Researcher: The target is the transcriptional regulator GcvA from Alphaproteobacteria, possibly just one domain of it.

Target sequence: MRRGRIPLTALRSFESAGRLLSFSRAAEELFVTQAAISRQIRELEVLLGTKLFHRHHRAVSLTEPGARLLDRLSDSFDAIADAVDEATAAPVVTELVVSAEPGFAACFLVPRLSRFRALRPDVEVEVLADPHVIEFRASRVDLAIRYDPEVEEVGWPRVDAEPLMASRVTPVLAPSLLASGPPIRKPADLLRHTLLHDDERAGWTTWLEAAGVRGLPQTRGPVFNDHALVIQMAMRGQGVALGDMPLLAEDIAAGRLVAPFTLAIDTGGYWIVAPDLADLVPAARAFADWLKTEAATAQAA

Starting minibinder: SEDEELKEKIKELIKELREALKAYYEKKKEEEGLTEEEAEEEAEERFQYLLSYVEQYKENGASLENVIELIQELIQGLQ

Predicted starting complex, target first:
């Protein structure tokens, strides 16, 4: 049969009536009268020279030719519908929720996030700056980054964790404080500065002892519970901090912070955490892989 | 060349840093009771201290643009 002679209206009426086994339900589906459906099917049967339905008392059923035709038409109309849908499909935007330790979020993730957006413009990332243990079942969080000052044998219960990068600390200060504050030629000179304390990381006593400073007086200065706040204070020239070197690699390289000593001490690490790292949704996998690349670059500096 | 322009800018900024230190310690001379000679000596010691850090920063692979920015931040910290 040539394409210009295909009776599309009659074939659609037949497909609907055959699938529903009801002329009245086919009429409802196609927004026409039952008389119109019956006429279209009768015209199709005349054209084909065969019956497509058996008419029973208050019922209809397909003939063998009718069943074969219906099977083929169902596939063909599904393919047509798919083609029409594909012609009008809109882009899909994937949402990704990442919970990150606040120091990591502010110092490492936020400055780099535009690089991920350039790689995956189809992913919208929501960052939650939260230091707490995540209960993934009670939240929308797809992936978390957590700081651990010590390697716990058990780790976080009911989750997978993978190491992301080490946390090492060294004294950092603003260039303005280097210029006008007490000179820093040796580690003991730091005792003449205001020391900014982070109560979640290795403290000044530990670093000063590692640097060979003996007989330490009580070190004094503001205490913070968030590494981001400690670093903000240091950048404003208000004291010397123990800065996290992998997090601050770009700030040191750009000269926004100065590091007078090479000695850095280990204080823990950052971990990627999820319910099942082997079964991440594709957006979370992409984010985790990108983050590992960024972390490797920062640690190599 | 562009590098030669940046190197000349650095030379100018190092001169500005020395002058900023002289001005800074002249002001501190009155506050701390220093003689003019003591203030000049402290300004020179501080200059050599800061220059030593700039050299170390440069040797650690900083770009010429980053060196310029660091010296500018040091000068601003003296004002």
């Amino acid at each position: 049969m040539r394409r210009g002679r295909i009776p599309l209206t009659a074939l659609r009426s037949f497909e609907s009536a055959g699938r529903l086994l009801s002329f009245s339900r086919a009429a409802e589906e196609l927004f026409v009268t039952q008389a119109a459906i019956s006429r279209q099917i009768r015209e199709l049967e005349v054209l084909l020279g065969t019956k497509l339905f058996h008419r029973h008392h208050r019922a209809v059923s397909l003939t063998e030719p009718g069943a074969r035709l219906l099977d083929r038409l169902s596939d063909s109309f599904d393919a047509i519908a798919d083609a029409v849908d594909e012609a009008t499909a809109a882009p899909v935007v994937t949402e990704l929720v990442v919970s990150a330790e606040p120091g990591f979020a502010a110092c490492f993730l936020v400055p780099r996030l535009s690089r991920f957006r350039a790689l995956r413009p189809d992913v919208e990332v929501e960052v939650l700056a939260d230091p707490h243990v995540i209960e993934f079942r009670a939240s929308r969080v797809d992936l978390a980054i957590r700081y651990d000052p010590e390697v716990e044998e058990v780790g976080w219960p009911r989750v997978d964790a993978e190491p992301l990068m080490a946390s090492r600390v060294t004294p950092v200060l603003a260039p303005s404080l280097l210029a006008s504050g007490p000179p820093i030629r040796k580690p003991a000179d730091l005792l003449r500065h205001t020391l900014l304390h982070d109560d979640e990381r290795a403290g000044w006593t530990t670093w000063l002892e590692a640097a060979g400073v003996r007989g330490l007086p009580q070190t004094r200065g503001p205490v913070f519970n968030d590494h981001a706040l400690v670093i903000q204070m240091a950048m404003r020239g208000q004291g010397v901090a123990l800065g996290d070197m992998p997090l601050l690699a770009e700030d040191i390289a750009a000269g926004r912070l100065v590091a007078p000593f090479t000695l850095a001490i280990d204080t823990g690490g950052y971990w990627i955490v999820a319910p099942d790292l082997a079964d991440l949704v594709p957006a979370a996998r992409a984010f985790a892989d990108w983050l590992k690349t960024e972390a490797a670059t920062a640690q190599a500096a | 060349s562009e590098d030669e322009e940046l190197k000349e800018k650095i030379k100018e900024l190092i001169k500005e840093l020395r002058e900023a230190l002289k001005a800074y310690y002249e002001k501190k001379k009155e506050e701390e009771g220093l003689t003019e000679e003591e203030a000049e000596e402290e300004a020179e010691e501080r200059f050599q201290y800061l220059l030593s850090y700039v050299e170390q920063y440069k040797e650690n692979g900083a770009s010429l643009e980053n060196v310029i920015e660091l010296i500018q931040e040091l000068i601003q910290g003296l004002q």

Modeller: All structures and binding effects here are model predictions, and experiments might show something different.

Researcher: The first step is E45Q+R46E, on the binder's second helix. Glu45 grazes target Arg185, while Arg46 hydrogen-bonds to the target backbone at Leu178, Ala179 and Gly181 and lies against Pro183.

Modeller: Computed binding goes down sharply, and the binder has no reliable placement. Glutamate cannot donate hydrogen bonds to backbone carbonyls as arginine does, a likely cause, though the two mutations are not separated.

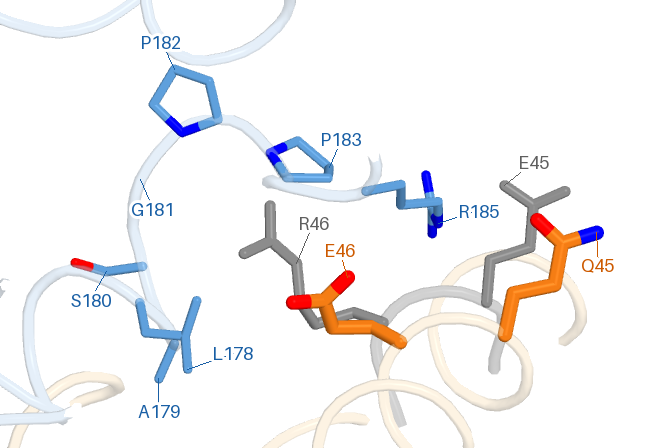
E45Q+R46E near target Leu178 to Pro183 and Arg185, with old side chains gray, new ones orange and target residues blue. The close-ups each come from a single predicted structure, whose polar contacts are dashed; the text follows the consensus of the predictions, so the two can differ.

Researcher: What about Y53L, on the same helix? Tyr53 rests on target Leu178 and Val258 and hydrogen-bonds to the Ala259 backbone.

Modeller: It is expected to be a much weaker binder. Leucine keeps the nonpolar contacts but loses the hydrogen bond, and binder Leu74 leaves target Leu178. A short, branched side chain may fill this space less well than a ring.

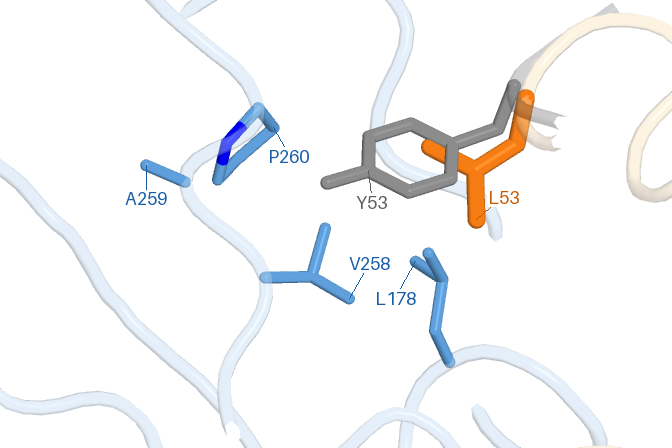
Y53L with target Leu178, Val258, Ala259 and Pro260.

Researcher: On the third helix, Leu78 covers target Ala179 and Ser180. What does L78D do?

Modeller: The modelled interaction gets far weaker, with no dependable arrangement of the chains. Burying a carboxylate against alanine's methyl group probably costs hydration and returns little.

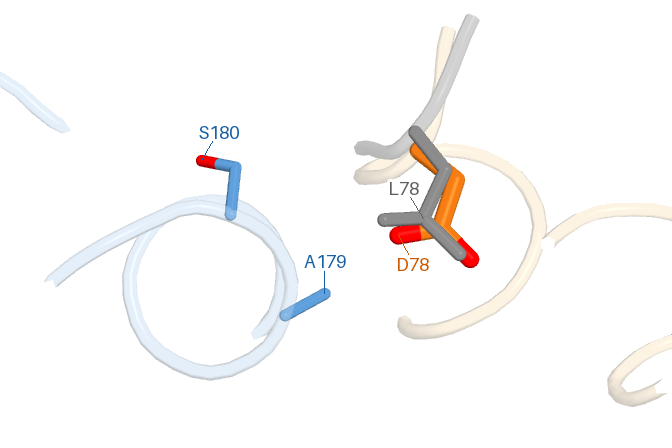
L78D with target Ala179 and Ser180.

Researcher: And E73S+L74R? Both original residues touch target Pro175, and Leu74 also reaches Leu178 and Ala179.

Modeller: The pair is predicted to be severely damaging, and the binder's position becomes uncertain. I suspect arginine's charge on this nonpolar patch, but serine may contribute.

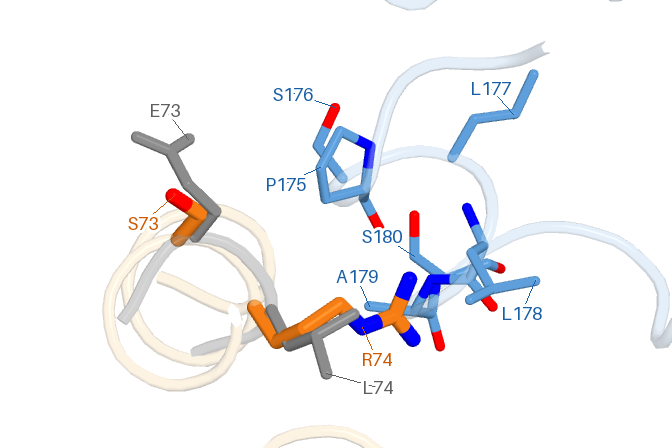
E73S+L74R overlaid on the incumbent's pose, near target Pro175 to Ser180.

Researcher: Next is Y49H+Y53M. Tyr49 spreads over target Leu178, Pro183, Ile184 and Arg185 and hydrogen-bonds to the Ile184 backbone. Tyr53 meets Leu178, Val258 and Ala259.

Modeller: Predicted binding is greatly reduced. His49 retains the hydrogen bond but otherwise touches only Arg185, and Met53 reaches only Pro260. Binder Arg46 and Leu74 also lose hold of target Leu178, so uncovering that leucine is a plausible explanation.

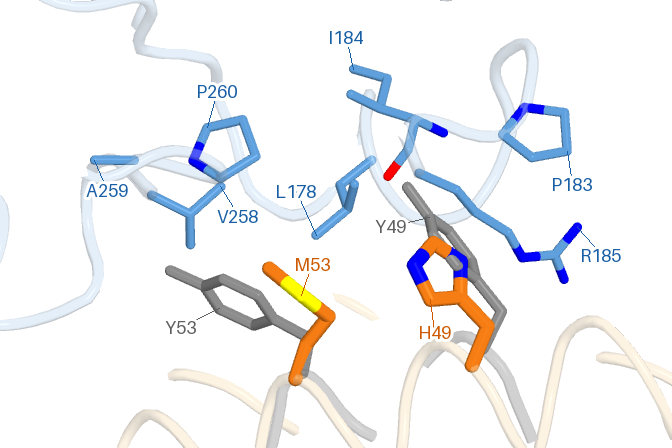
Y49H+Y53M with target Leu178, Pro183 to Arg185 and Val258 to Pro260.

Researcher: Leu50, in the second helix, sits against target Leu178 and Ala179. How does L50I fare?

Modeller: Computed binding goes down. Isoleucine keeps Ala179 but misses Leu178, and new contacts elsewhere, with target Ile252, Ala253 and Gly255, do not compensate. Branching nearer the backbone seems to fit less well.

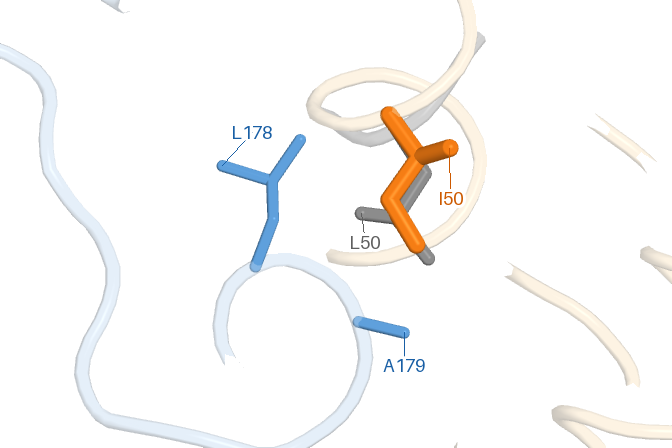
L50I with target Leu178 and Ala179.

Researcher: Then L70E+L78A, both in the third helix. Leu70 leans on target Pro175, and Leu78 on Ala179 and Ser180.

Modeller: The modelled interaction becomes much weaker, leaving no trustworthy pose. One mutation puts charge beside a proline ring and the other removes nonpolar bulk. Either could be responsible.

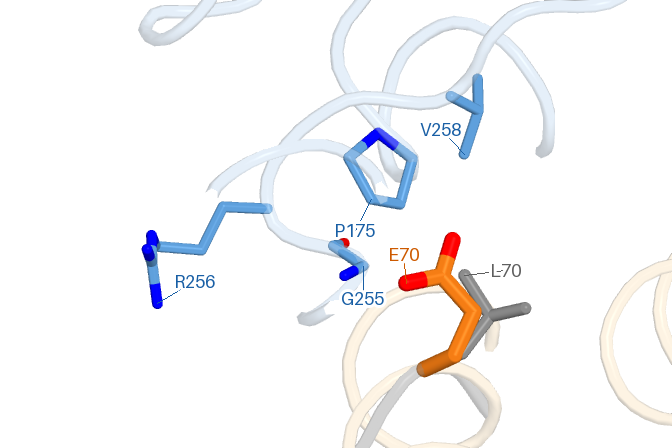
L70E overlaid on the incumbent's pose, with target Pro175, Gly255, Arg256 and Val258.

Researcher: Asn66, earlier in that helix, hydrogen-bonds to the backbone of target Ala253. What happens with N66Y?

Modeller: Predicted binding is heavily reduced. The ring lies on Ala253 and Ala254 without that bond. Binder Tyr53 switches its hydrogen bond from target Ala259 to Ile184, Tyr57 loses its bond to Ala253, and Arg46 leaves Pro183. The added bulk may push the interface out of register.

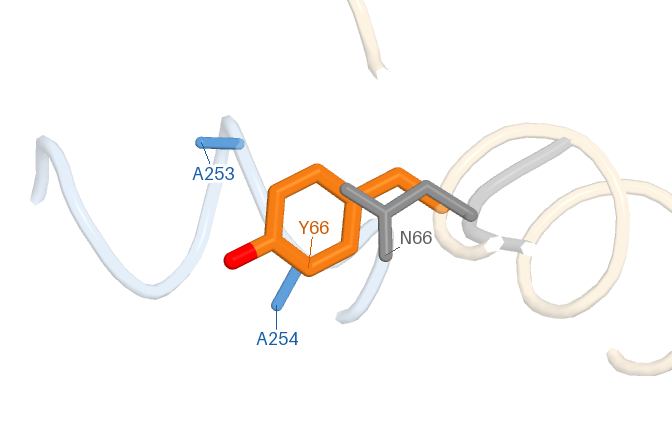
N66Y with target Ala253 and Ala254.

Researcher: How about Y57F, in the second helix? Tyr57 hydrogen-bonds to the target backbone at Ala253 and Gly255 and rests on Gly255.

Modeller: It is predicted to be advantageous and becomes the incumbent. Phenylalanine lies against Ala253 and Gly255, and binder Asn66 gains contact with target Ala254. These small residues offer a surface a ring can approach closely, and the hydroxyl's bonds perhaps never repaid the cost of shedding water.

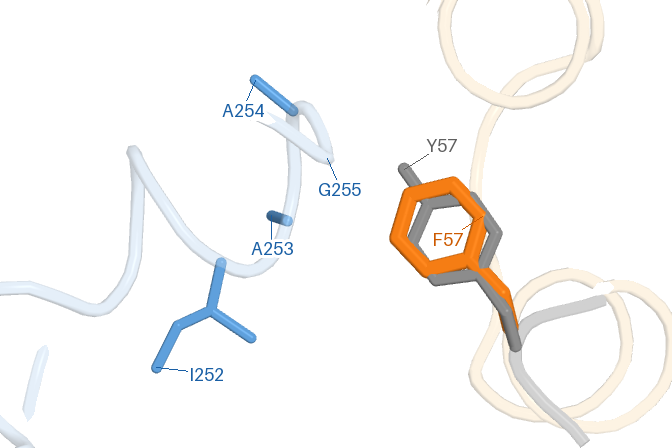
Y57F with target Ile252 to Gly255.

Researcher: With Phe57 in place, the next step is E45N. Glu45 only brushes target Arg185.

Modeller: Predicted binding is essentially unchanged, so the incumbent stays. Asparagine makes the same glancing contact, suggesting that charge here matters little.

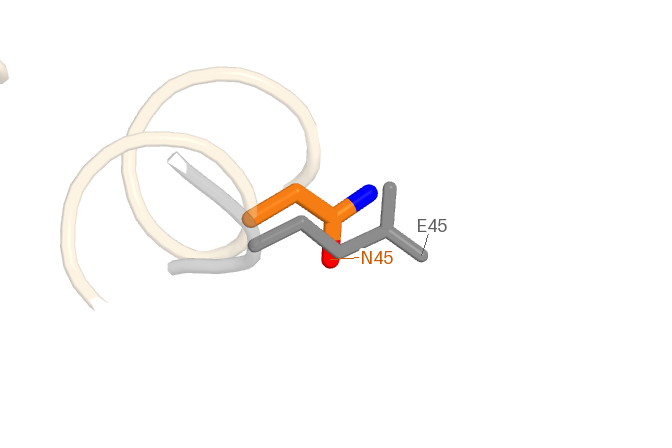
E45N, with no target residue close enough to be drawn.

Researcher: And G77D, in the third helix? The backbone of Gly77 hydrogen-bonds to target Ser180.

Modeller: This is expected to be a far weaker binder, with no settled position on the target. Glycine probably allows a close approach that aspartate's bulk and charge obstruct.

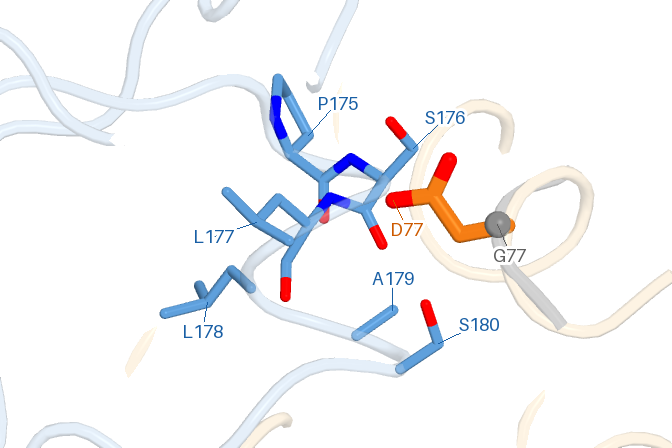
G77D overlaid on the incumbent's pose, near target Pro175 to Ser180.

Researcher: What about Y53W+L74Q? Tyr53 contacts target Leu178, Val258 and Ala259, while Leu74 covers Pro175, Leu178 and Ala179.

Modeller: Computed binding drops steeply, and no convincing complex emerges. Tryptophan may be too large, or glutamine too polar, and this step cannot tell which.

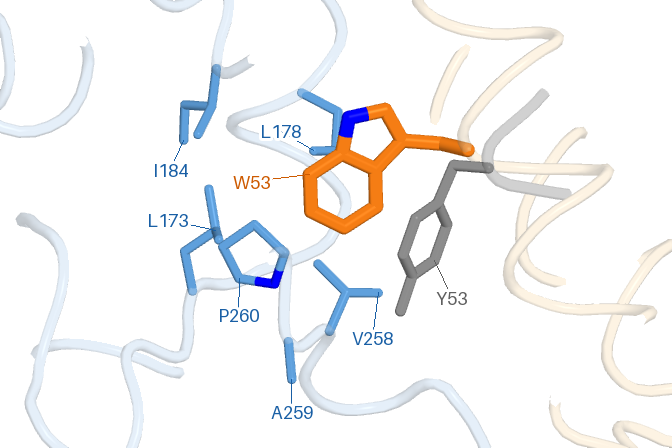
Y53W with target Leu173, Leu178, Ile184 and Val258 to Pro260.

Researcher: Now Y53F+N66A. Tyr53 lies on target Leu178 and Val258 and bonds to the Ala259 backbone. Asn66 bonds to the Ala253 backbone and touches Ala254.

Modeller: The modelled interaction gets stronger, and both mutations join Phe57 in the incumbent. Phe53 keeps Leu178 and Val258 and adds Pro260, Ala66 touches Ala254, and binder Glu45 forms a salt bridge with target Arg185. Neither mutation can be credited alone, but both hydrogen bonds are dispensable in this combination. That suggests Y53L suffered more from losing the ring than the hydroxyl.

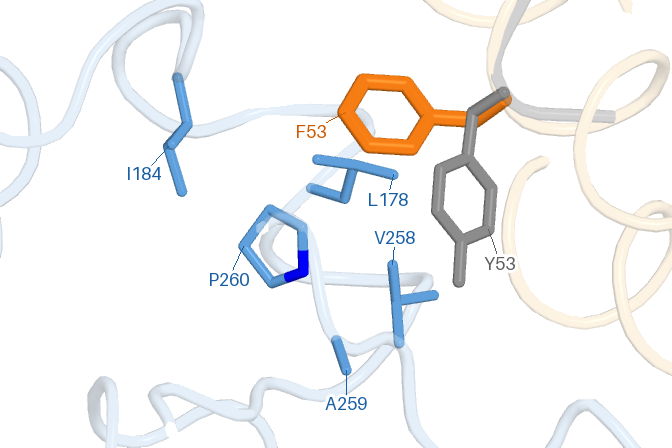
Y53F with target Leu178, Ile184 and Val258 to Pro260.

Researcher: Glu45 now pairs with target Arg185. What does E45R do?

Modeller: It is predicted to be tolerated, with no real gain, and is not carried forward. Arg45 makes no lasting contact with the target. The salt bridge probably adds little, as is common where water competes for the charges.

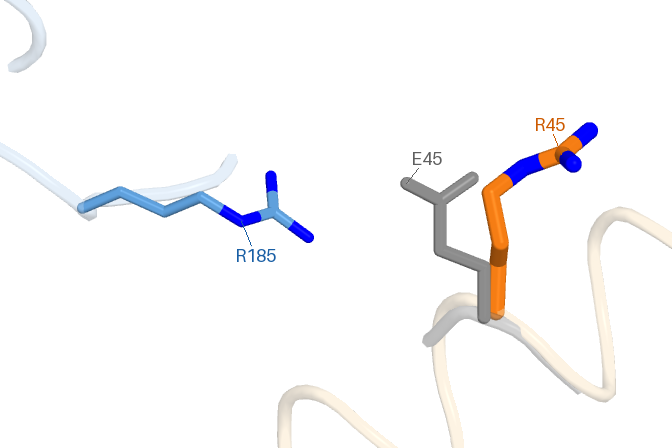
E45R with target Arg185.

Researcher: Next, Y24F+F57R. Tyr24, in the first helix, touches target Ser180 and hydrogen-bonds to its backbone. Phe57 lies on Ala253 and Gly255.

Modeller: Predicted binding is reduced by a wide margin. Phe24 keeps the contact but not the bond. Arg57 trades the ring's packing for hydrogen bonds to the target backbone at Ile252 and Leu257, and the Glu45 salt bridge disappears. Losing the ring may be costly, but so may losing Tyr24's hydroxyl.

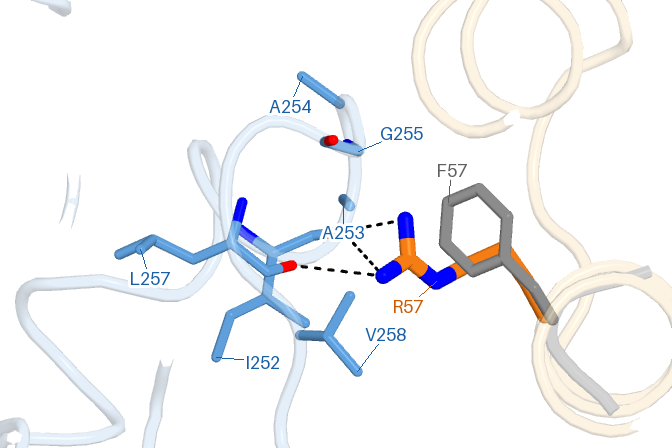
F57R with target Ile252 to Gly255, Leu257 and Val258.

Researcher: What happens with L78Q, where leucine covers target Ala179 and Ser180?

Modeller: Computed binding goes down. Glutamine touches Ala179 and bonds to its backbone, but leaves Ser180. Binder Gly77 loses its bond to Ser180, and Glu45 its salt bridge. As with aspartate, a polar group seems a poor substitute for leucine's nonpolar cover.

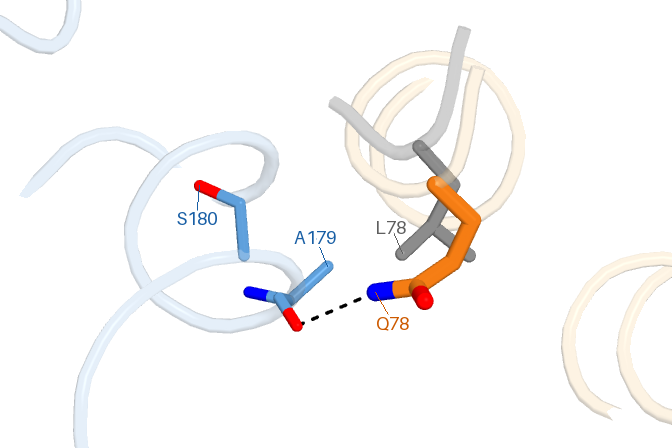
L78Q with target Ala179 and Ser180.

Researcher: And Y49M? Tyr49 spans target Leu178, Pro183, Ile184 and Arg185, with a hydrogen bond to the Ile184 backbone.

Modeller: It is expected to be a weaker binder. Methionine touches the same residues without the hydrogen bond, although binder Arg46 regains target Pro183. Histidine earlier kept the bond but lost most of the packing, so tyrosine may suit this spot by supplying both.

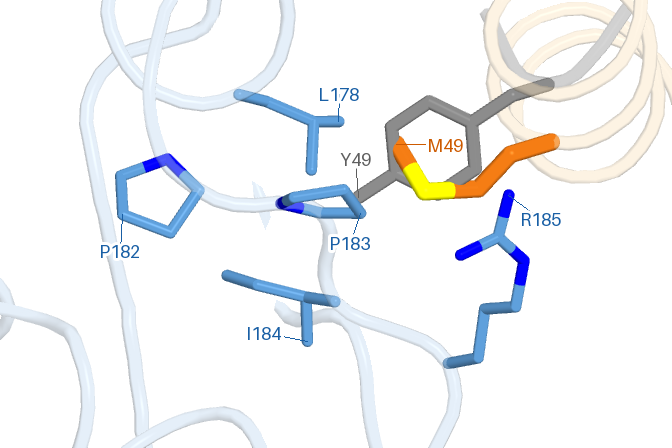
Y49M with target Leu178 and Pro182 to Arg185.

Researcher: Which design comes out best overall?

Modeller: The one carrying Y53F+Y57F+N66A. Its predicted binding is greatly improved over the start, and its interface is modelled with confidence.

Final sequence: SEDEELKEKIKELIKELREALKAYYEKKKEEEGLTEEEAEEEAEERFQYLLSFVEQFKENGASLEAVIELIQELIQGLQ

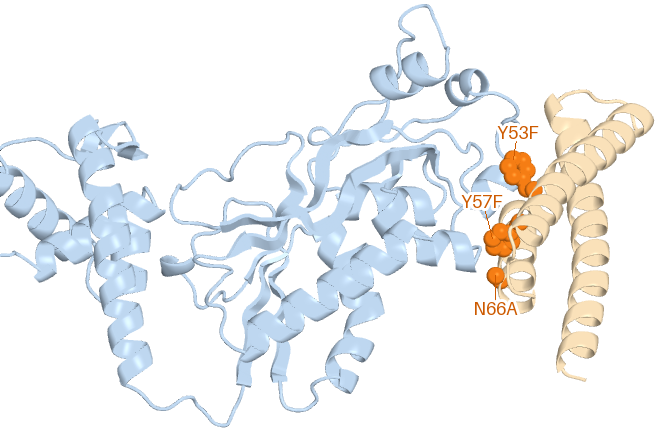
The final complex, with the target pale blue, the binder pale orange and side chains that differ from the start as orange spheres.

Researcher: So what does this target want from a binder?

Modeller: The predictions favor close nonpolar cover of target Pro175, Leu178 and Ala179, supplied by binder leucines at 50, 70, 74 and 78. They favor phenylalanine at 53, over target Leu178, Val258 and Pro260, and at 57, over Ala253 and Gly255. Small residues suit close approaches, with alanine at 66 and glycine at 77.

The polar contacts to keep are mainly with the target backbone: binder Tyr49 to Ile184, Arg46 to Ala179 and Gly181, and Tyr24 to Ser180. The evidence for positions 24, 46, 70 and 74, and for Phe53 and Ala66, comes from paired mutations and is less certain. Position 45 is permissive.

The predictions argue against charged or polar replacements for the leucines, isoleucine at 50, bulk at 66, aspartate at 77, and removing the rings at 49, 53 or 57.